# Designing a minibinder against TilS

The binder covers a surface of strands, loops and a short helical stretch on TilS, the tRNA lysidine(34) synthetase of Gammaproteobacteria. All structures here are predicted, and every binding outcome is computed from them rather than measured.

Target sequence, possibly a single domain: LGELPASLAQAELRQPAADEQVIVRFQAHGYHHVVGRAGGREMKKLWQELGVPPWQRERIPLIYYNQTLIAAPGLFITRAGAAGETQ

Starting binder, 76 residues: SEEYIFNNPELARLVIEFLRLPYSGENTPDSEEAIKRLRKRLEKAAEESEDPESIKRLIERLASYYEELIEERRRQ

Predicted complex (target, then binder):
């Protein structure tokens, strides 16, 4: 098993706290701030900006710690999920 | 909506690793082998989990999607 390439590891995922469950879902809603973008946006707009068509969105695994969206691997990391930026 | 919950920290780390693997930035045949190896590790860890069938369903759901991603990248 290899490490992530440096470009994909620029915003390393923070590890979950002892009281956080790791949850994988295939839907996300609401407003989020992602690393590398200036402001927050609703999930529909985020998918559009990333070029993800509607029929692919439900196939993309989403990492949550408890109720907090952390990342869509390879696509985005939220500010809540970034190591170093939330400290 | 469906969700998959991982209370075991070791299992959670393996799942996150599995989810990130196709996006390592290299589109090579070795990506398929790395996915197969990690899948086997995850399946073994799942046998000791509280809900092995849920984890198996997650792996199956992602396997077809990951195969399509790899094939699509090869065409380019």
């Amino acid at each position: 098993l290899g490490e992530l390439p440096a470009s994909l590891a620029q915003a390393e995922l923070r590890q979950p706290a002892a009281d956080e469950q790791v949850i994988v879902r295939f839907q996300a809603h609401g407003y989020h701030h992602v690393v590398g973008r200036a402001g927050g946006r609703e999930m529909k707009k985020l998918w559009q900006e990333l070029g993800v068509p509607p029929w692919q969105r439900e196939r993309i695994p989403l990492i949550y710690y408890n109720q907090t969206l952390i990342a869509a691997p390879g696509l985005f990391i939220t500010r809540a999920g970034a190591a170093g930026e939330t400290q | 909506s469906e969700e998959y919950i991982f209370n075991n920290p070791e299992l959670a780390r393996l799942v996150i690793e599995f989810l990130r693997l196709p996006y390592s930035g290299e589109n090579t045949p070795d990506s398929e082998e790395a996915i197969k190896r990690l899948r086997k590790r995850l399946e073994k860890a799942a046998e000791e989990s509280e809900d092995p069938e849920s984890i198996k369903r997650l792996i199956e759901r992602l396997a077809s999607y990951y195969e399509e991603l790899i094939e699509e990248r090869r065409r380019q």

The binder's strand pairs with target Val22 and Val24, its first helix lies over target Ile63 and Pro73, and its third helix faces target Phe26 and Arg59. Each variant is made from the best design so far, called the working design. Residues belong to the binder unless labelled as the target's.

## 1. Ala12Leu and Ser24Phe

True or false: relative to the working design, these first-helix mutations are predicted to favor binding.

Result: False; they are predicted to disfavor it. Leu12 meets target Val22 as alanine did, while Phe24, replacing a serine with no steady contact, only grazes target Ala9. Asn7 loses its hydrogen bond to target Gln21. Added bulk may unsettle the fit, though neither mutation can be singled out.

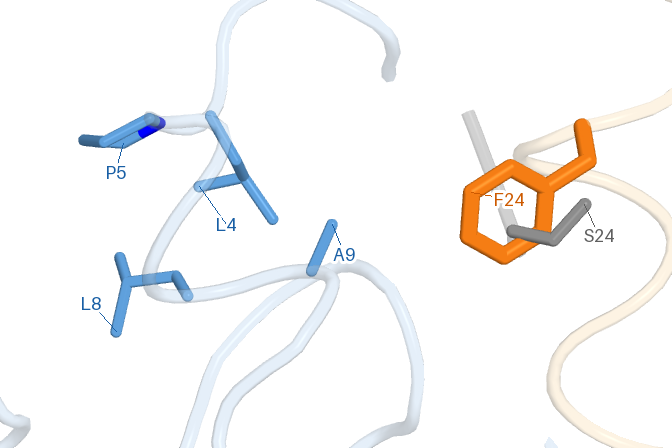
Ser24Phe near target Leu8 and Ala9, with the old side chain gray, the new one orange and target residues blue. Throughout, dashed lines are the polar contacts of just the one model drawn; only those that persist from model to model count as bonds in the text.

## 2. Leu19Ile and Glu68Lys

Can this variant, altered in the first and third helices, out-bind the working design in the prediction?

Result: No, it falls short. Leu19 reaches target Pro61, Ile63 and Pro73, but isoleucine keeps only Ile63. Lys68 replaces a salt bridge to target Arg59 with a like charge, and the binder shifts. Poorer packing, repulsion or both could be responsible.

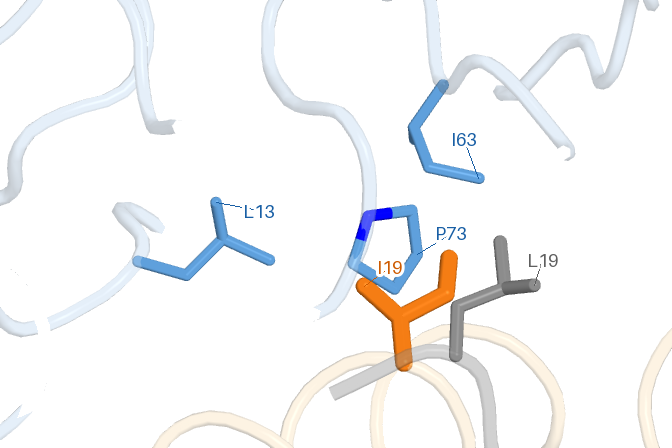
Leu19Ile with target Leu13, Ile63 and Pro73, the old binder overlaid on the new pose.

## 3. Tyr4Phe

Explain whether this strand variant gains or loses predicted affinity compared with the working design.

Result: Neither; predicted affinity is about conserved. Phe4 gives up side-chain contact with target Val24 but keeps the backbone hydrogen bond to it and still rests against target Phe26. The hydroxyl appears dispensable.

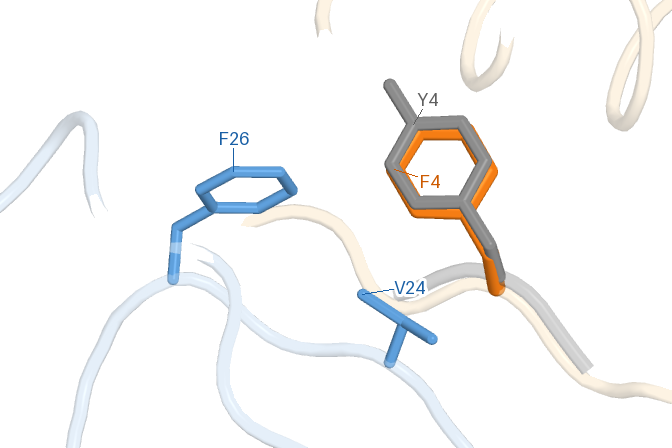
Tyr4Phe beside target Val24 and Phe26.

## 4. Glu68Gln

True or false: Glu68Gln, in the third helix, is expected to favor binding over the working design.

Result: False; predicted binding is essentially unaffected. The salt bridge to target Arg59 becomes a hydrogen bond, suggesting that a neutral polar partner suffices.

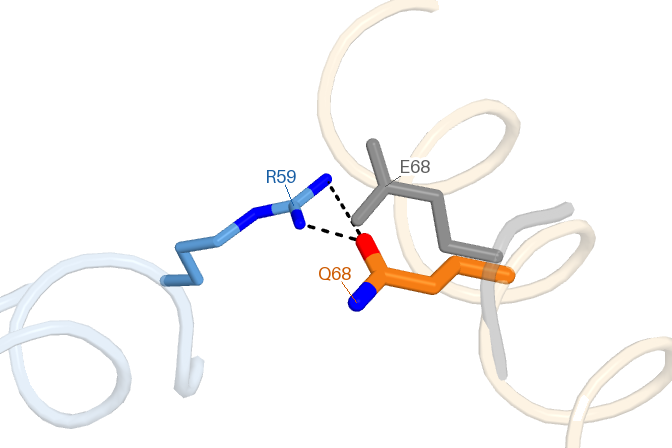
Glu68Gln beside target Arg59.

## 5. Ser24Gly

Can this first-helix variant out-bind the working design in the model?

Result: No, it falls short. Neither residue touches the target steadily, yet Ile16 loses target Ile63 and Arg20 loses target Pro73, while other contacts form. Glycine can loosen a helix, but the contacts do not establish the cause.

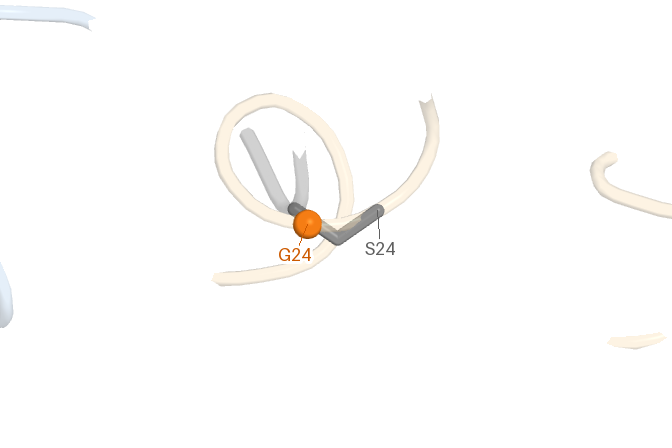
Ser24Gly, the old binder overlaid on the new pose, with no target residue close enough to draw.

## 6. Tyr4Phe and Phe6Leu

Explain whether this double strand variant gains or loses computed affinity against the working design.

Result: Neither; computed affinity is roughly conserved. Both side chains lose touch with target Val24, but the backbone pairing survives, with Phe4 against target Phe26 and Leu6 against target Val22. A smaller hydrophobic residue seems adequate at position 6.

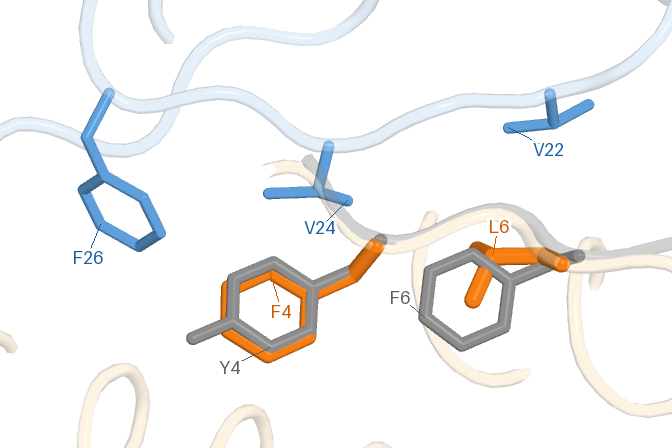
Tyr4Phe and Phe6Leu with target Val22, Val24 and Phe26.

## 7. Tyr23Met and Leu62Gln

True or false: these mutations, in the first and third helices, are predicted to favor binding over the working design.

Result: True. Met23 meets target Pro73 and Gly74, and Gln62 meets target Phe26 and Pro61, just as their predecessors did, so the contacts do not explain the gain. Methionine is flexible and glutamine adds a polar tip, but neither is tested alone. Both enter the working design.

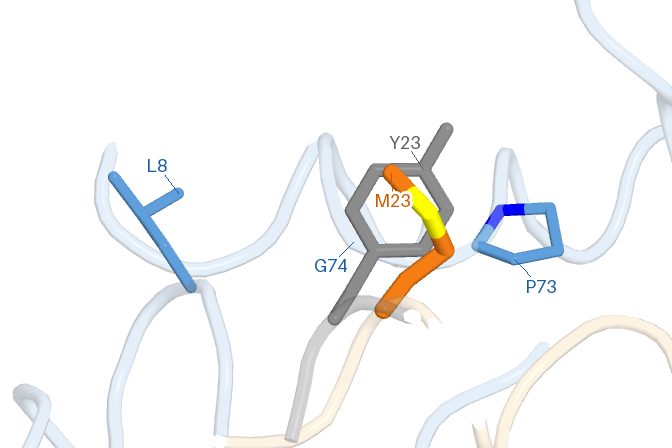
Tyr23Met with target Leu8, Pro73 and Gly74.

## 8. Tyr65Ile

Can this third-helix variant out-bind the updated working design in the prediction?

Result: No, it falls short. Tyrosine lies against target Arg59, whereas isoleucine only brushes it, and Gln62 loses target Phe26. A broad ring probably supports arginine better than a short, branched side chain.

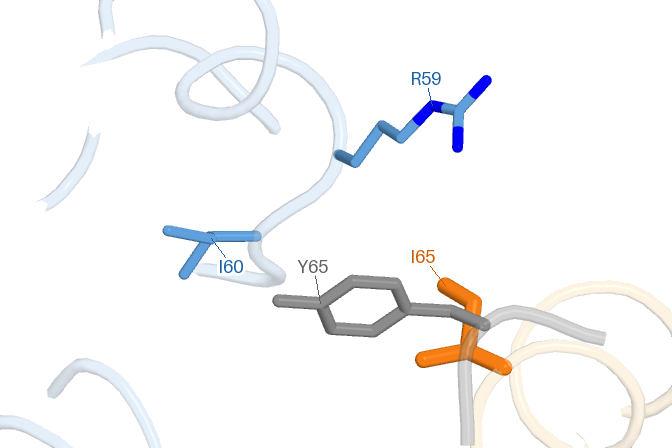
Tyr65Ile beside target Arg59 and Ile60.

## 9. Arg20Ser and Arg61Glu

Explain whether this variant, altered in the first and third helices, gains or loses predicted affinity against the working design.

Result: It loses predicted affinity. Arg20 hydrogen-bonds to the backbone of target Ala11 and contacts target Leu13 and Pro73; serine merely grazes Pro73. Glu61 gains a salt bridge to target Arg59 but forfeits arginine's contact with target Phe26 and hydrogen bond to the target Glu58 backbone. The new charge pair apparently cannot offset the combined losses.

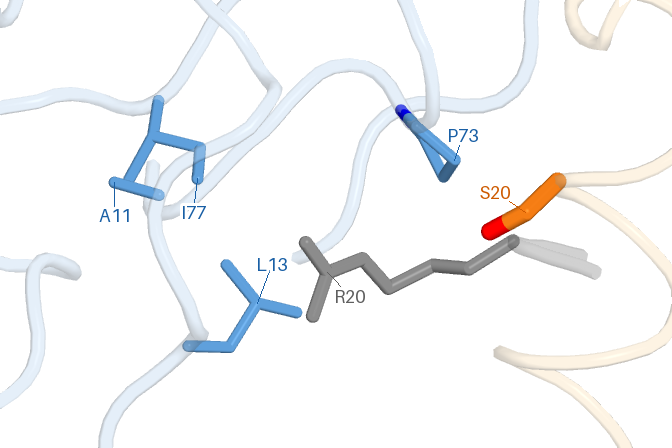
Arg20Ser with target Ala11, Leu13 and Pro73.

## 10. Tyr4Phe alongside Met23 and Gln62

True or false: in the current working design, this strand mutation is expected to favor binding.

Result: False; predicted binding is about the same. Either ring meets target Phe26, and the backbone bond to target Val24 persists. Tyr4 stays.

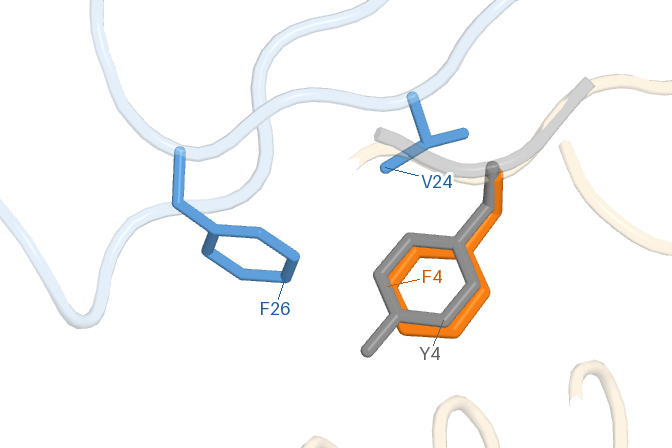
Tyr4Phe with target Val24 and Phe26.

## 11. Leu19Phe

Can this first-helix variant out-bind the working design in the model?

Result: Yes, it can. Phenylalanine keeps leucine's contacts with target Val24, Pro61 and Ile63 and also reaches target Pro73. Ile16 trades target Val22 for target Leu13 and Pro73, and Met23 gains target Leu75. The larger ring likely fills this hydrophobic patch more completely. Phe19 joins the working design.

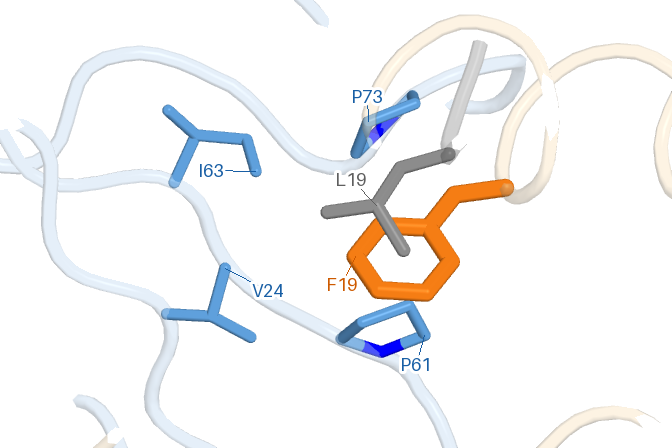
Leu19Phe among target Val24, Pro61, Ile63 and Pro73.

## 12. Glu2Tyr

Explain whether this variant in the N-terminal loop gains or loses computed affinity against the working design.

Result: It loses a great deal of computed affinity. Both residues only skim target Val24, Arg25 and Phe26, so local contacts do not explain the drop. Farther away, Ile16 loses target Pro73, and Tyr65 loses target Ile60 and its hydrogen bond to target Gln56.

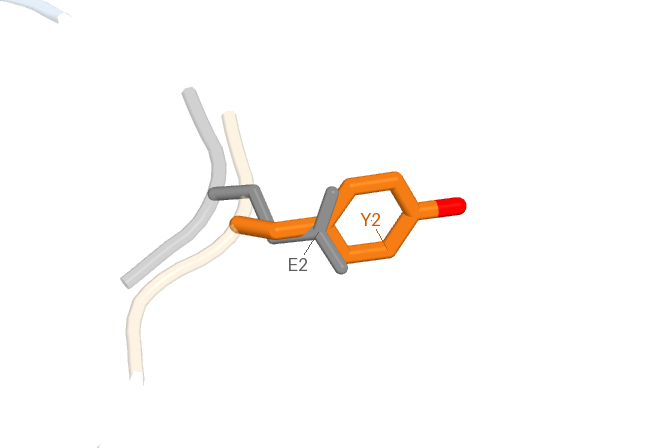
Glu2Tyr, with no target residue close enough to draw.

## 13. Phe19Leu and Arg73Ala

True or false: these mutations, in the first and third helices, are predicted to favor binding over the working design.

Result: False; they are predicted to disfavor it. Leu19 no longer reaches target Pro73, the binder shifts, and the contacts Ile16 and Met23 gained in variant 11 disappear. Ala73 loses only a faint contact with target Leu1. Given variant 11, losing the ring is the likelier cause.

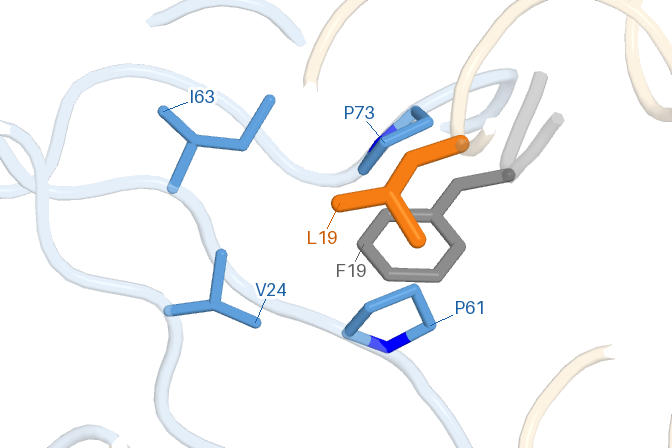
Phe19Leu among target Val24, Pro61, Ile63 and Pro73.

## 14. Glu72Ser

Can this third-helix variant out-bind the working design in the prediction?

Result: No, it roughly ties. Glutamate only brushes target Gln56 and serine makes no steady contact, so there is probably little to lose here.

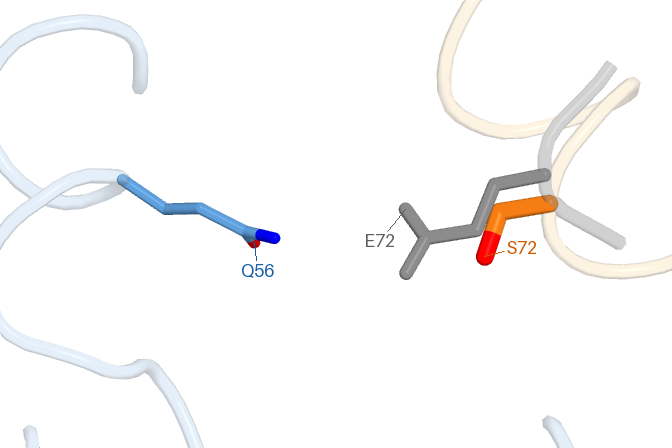
Glu72Ser near target Gln56.

## 15. Glu3Asp

Explain whether this loop variant gains or loses predicted affinity against the working design.

Result: Neither; predicted affinity is about conserved. Aspartate keeps the salt bridge to target Arg25 and the contact with target Ile23, and also leans against Arg25. Either acid seems long enough.

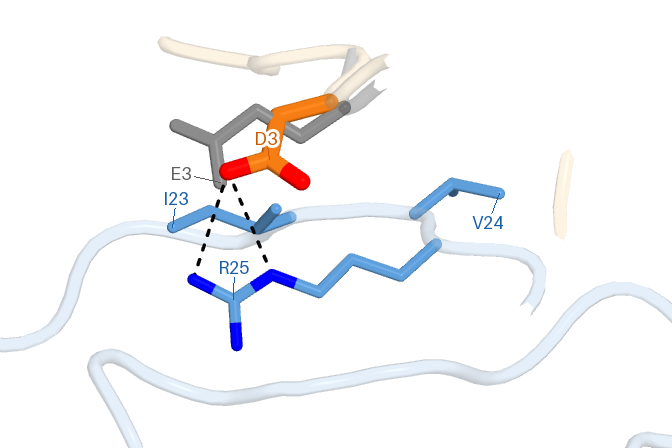
Glu3Asp with target Ile23, Val24 and Arg25.

## 16. Glu68Ile and Arg73Ile

True or false: these third-helix mutations are expected to favor binding over the working design.

Result: False; they are predicted to disfavor it strongly. Neither isoleucine steadily touches the target, so Glu68's salt bridge to target Arg59 and Arg73's faint contact with target Leu1 vanish. Gln62 and Tyr65 also lose hydrogen bonds, to the target Arg59 backbone and target Gln56 respectively. Disruption of this polar network is a plausible cause, though the two mutations' shares are unknown.

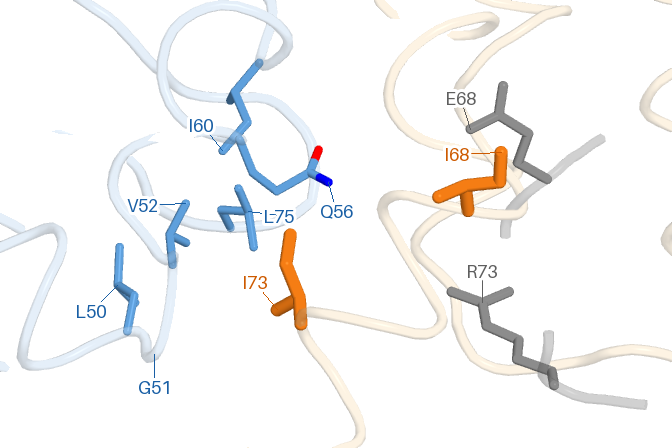
Glu68Ile and Arg73Ile with target Val52, Gln56, Ile60 and Leu75, the old binder overlaid on the new pose.

## 17. Phe6Gln

Can this strand variant out-bind the working design in the model?

Result: No, it falls far short. Gln6 keeps the backbone bond to target Val22 but loses phenylalanine's contact with target Val24, and Gln62 and Tyr65 lose their hydrogen bonds. Leucine also lost Val24 in variant 6, yet was tolerated, so the problem is probably a polar amide facing the target's valines.

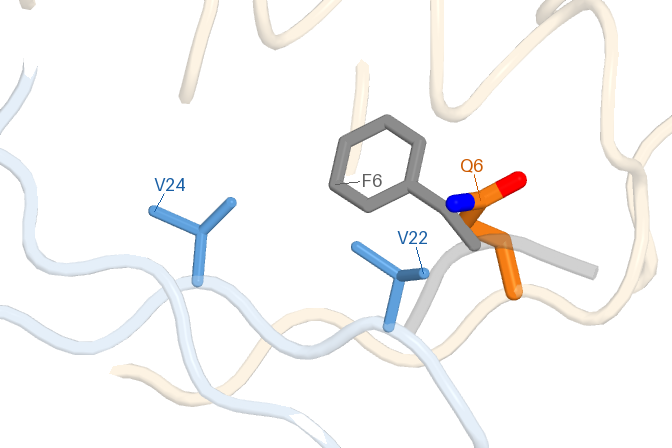
Phe6Gln beside target Val22 and Val24.

## What the TilS surface favors

The best design overall is variant 11, carrying Leu19Phe, Tyr23Met and Leu62Gln. Its interface is modelled with confidence, and its predicted binding is far better than the starting binder's.

Final sequence: SEEYIFNNPELARLVIEFFRLPMSGENTPDSEEAIKRLRKRLEKAAEESEDPESIKRLIERQASYYEELIEERRRQ

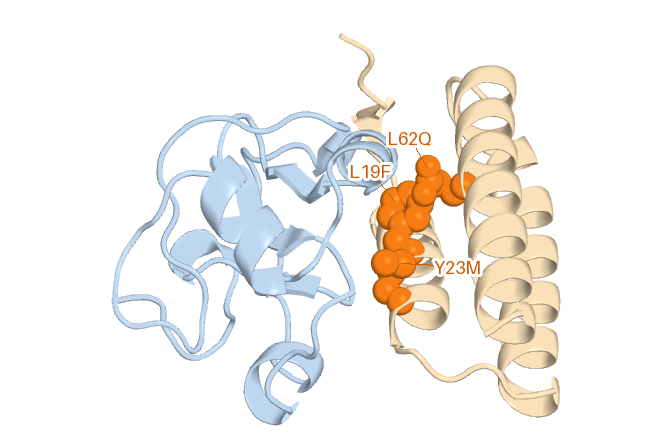
The final complex, with the target pale blue, the binder pale orange and side chains that differ from the start as orange spheres.

The predictions favor a strand paired with target Val22 and Val24, with an aromatic ring at binder position 4 and a hydrophobic side chain at 6. Either acid at 3 suits target Arg25. In the first helix, they favor phenylalanine at 19, covering target Val24, Pro61, Ile63 and Pro73, flanked by Ile16 and Arg20. Met23 and Gln62 are supported as a pair.

Around target Phe26 and Arg59, the predictions favor keeping Arg61, Tyr65 and a polar partner, glutamate or glutamine, at 68. They argue against glutamine at 6, isoleucine at 65, glycine at 24 and tyrosine at 2. Shortening both arginines at 20 and 61 also fares poorly, as do the paired changes that put lysine or isoleucine at 68.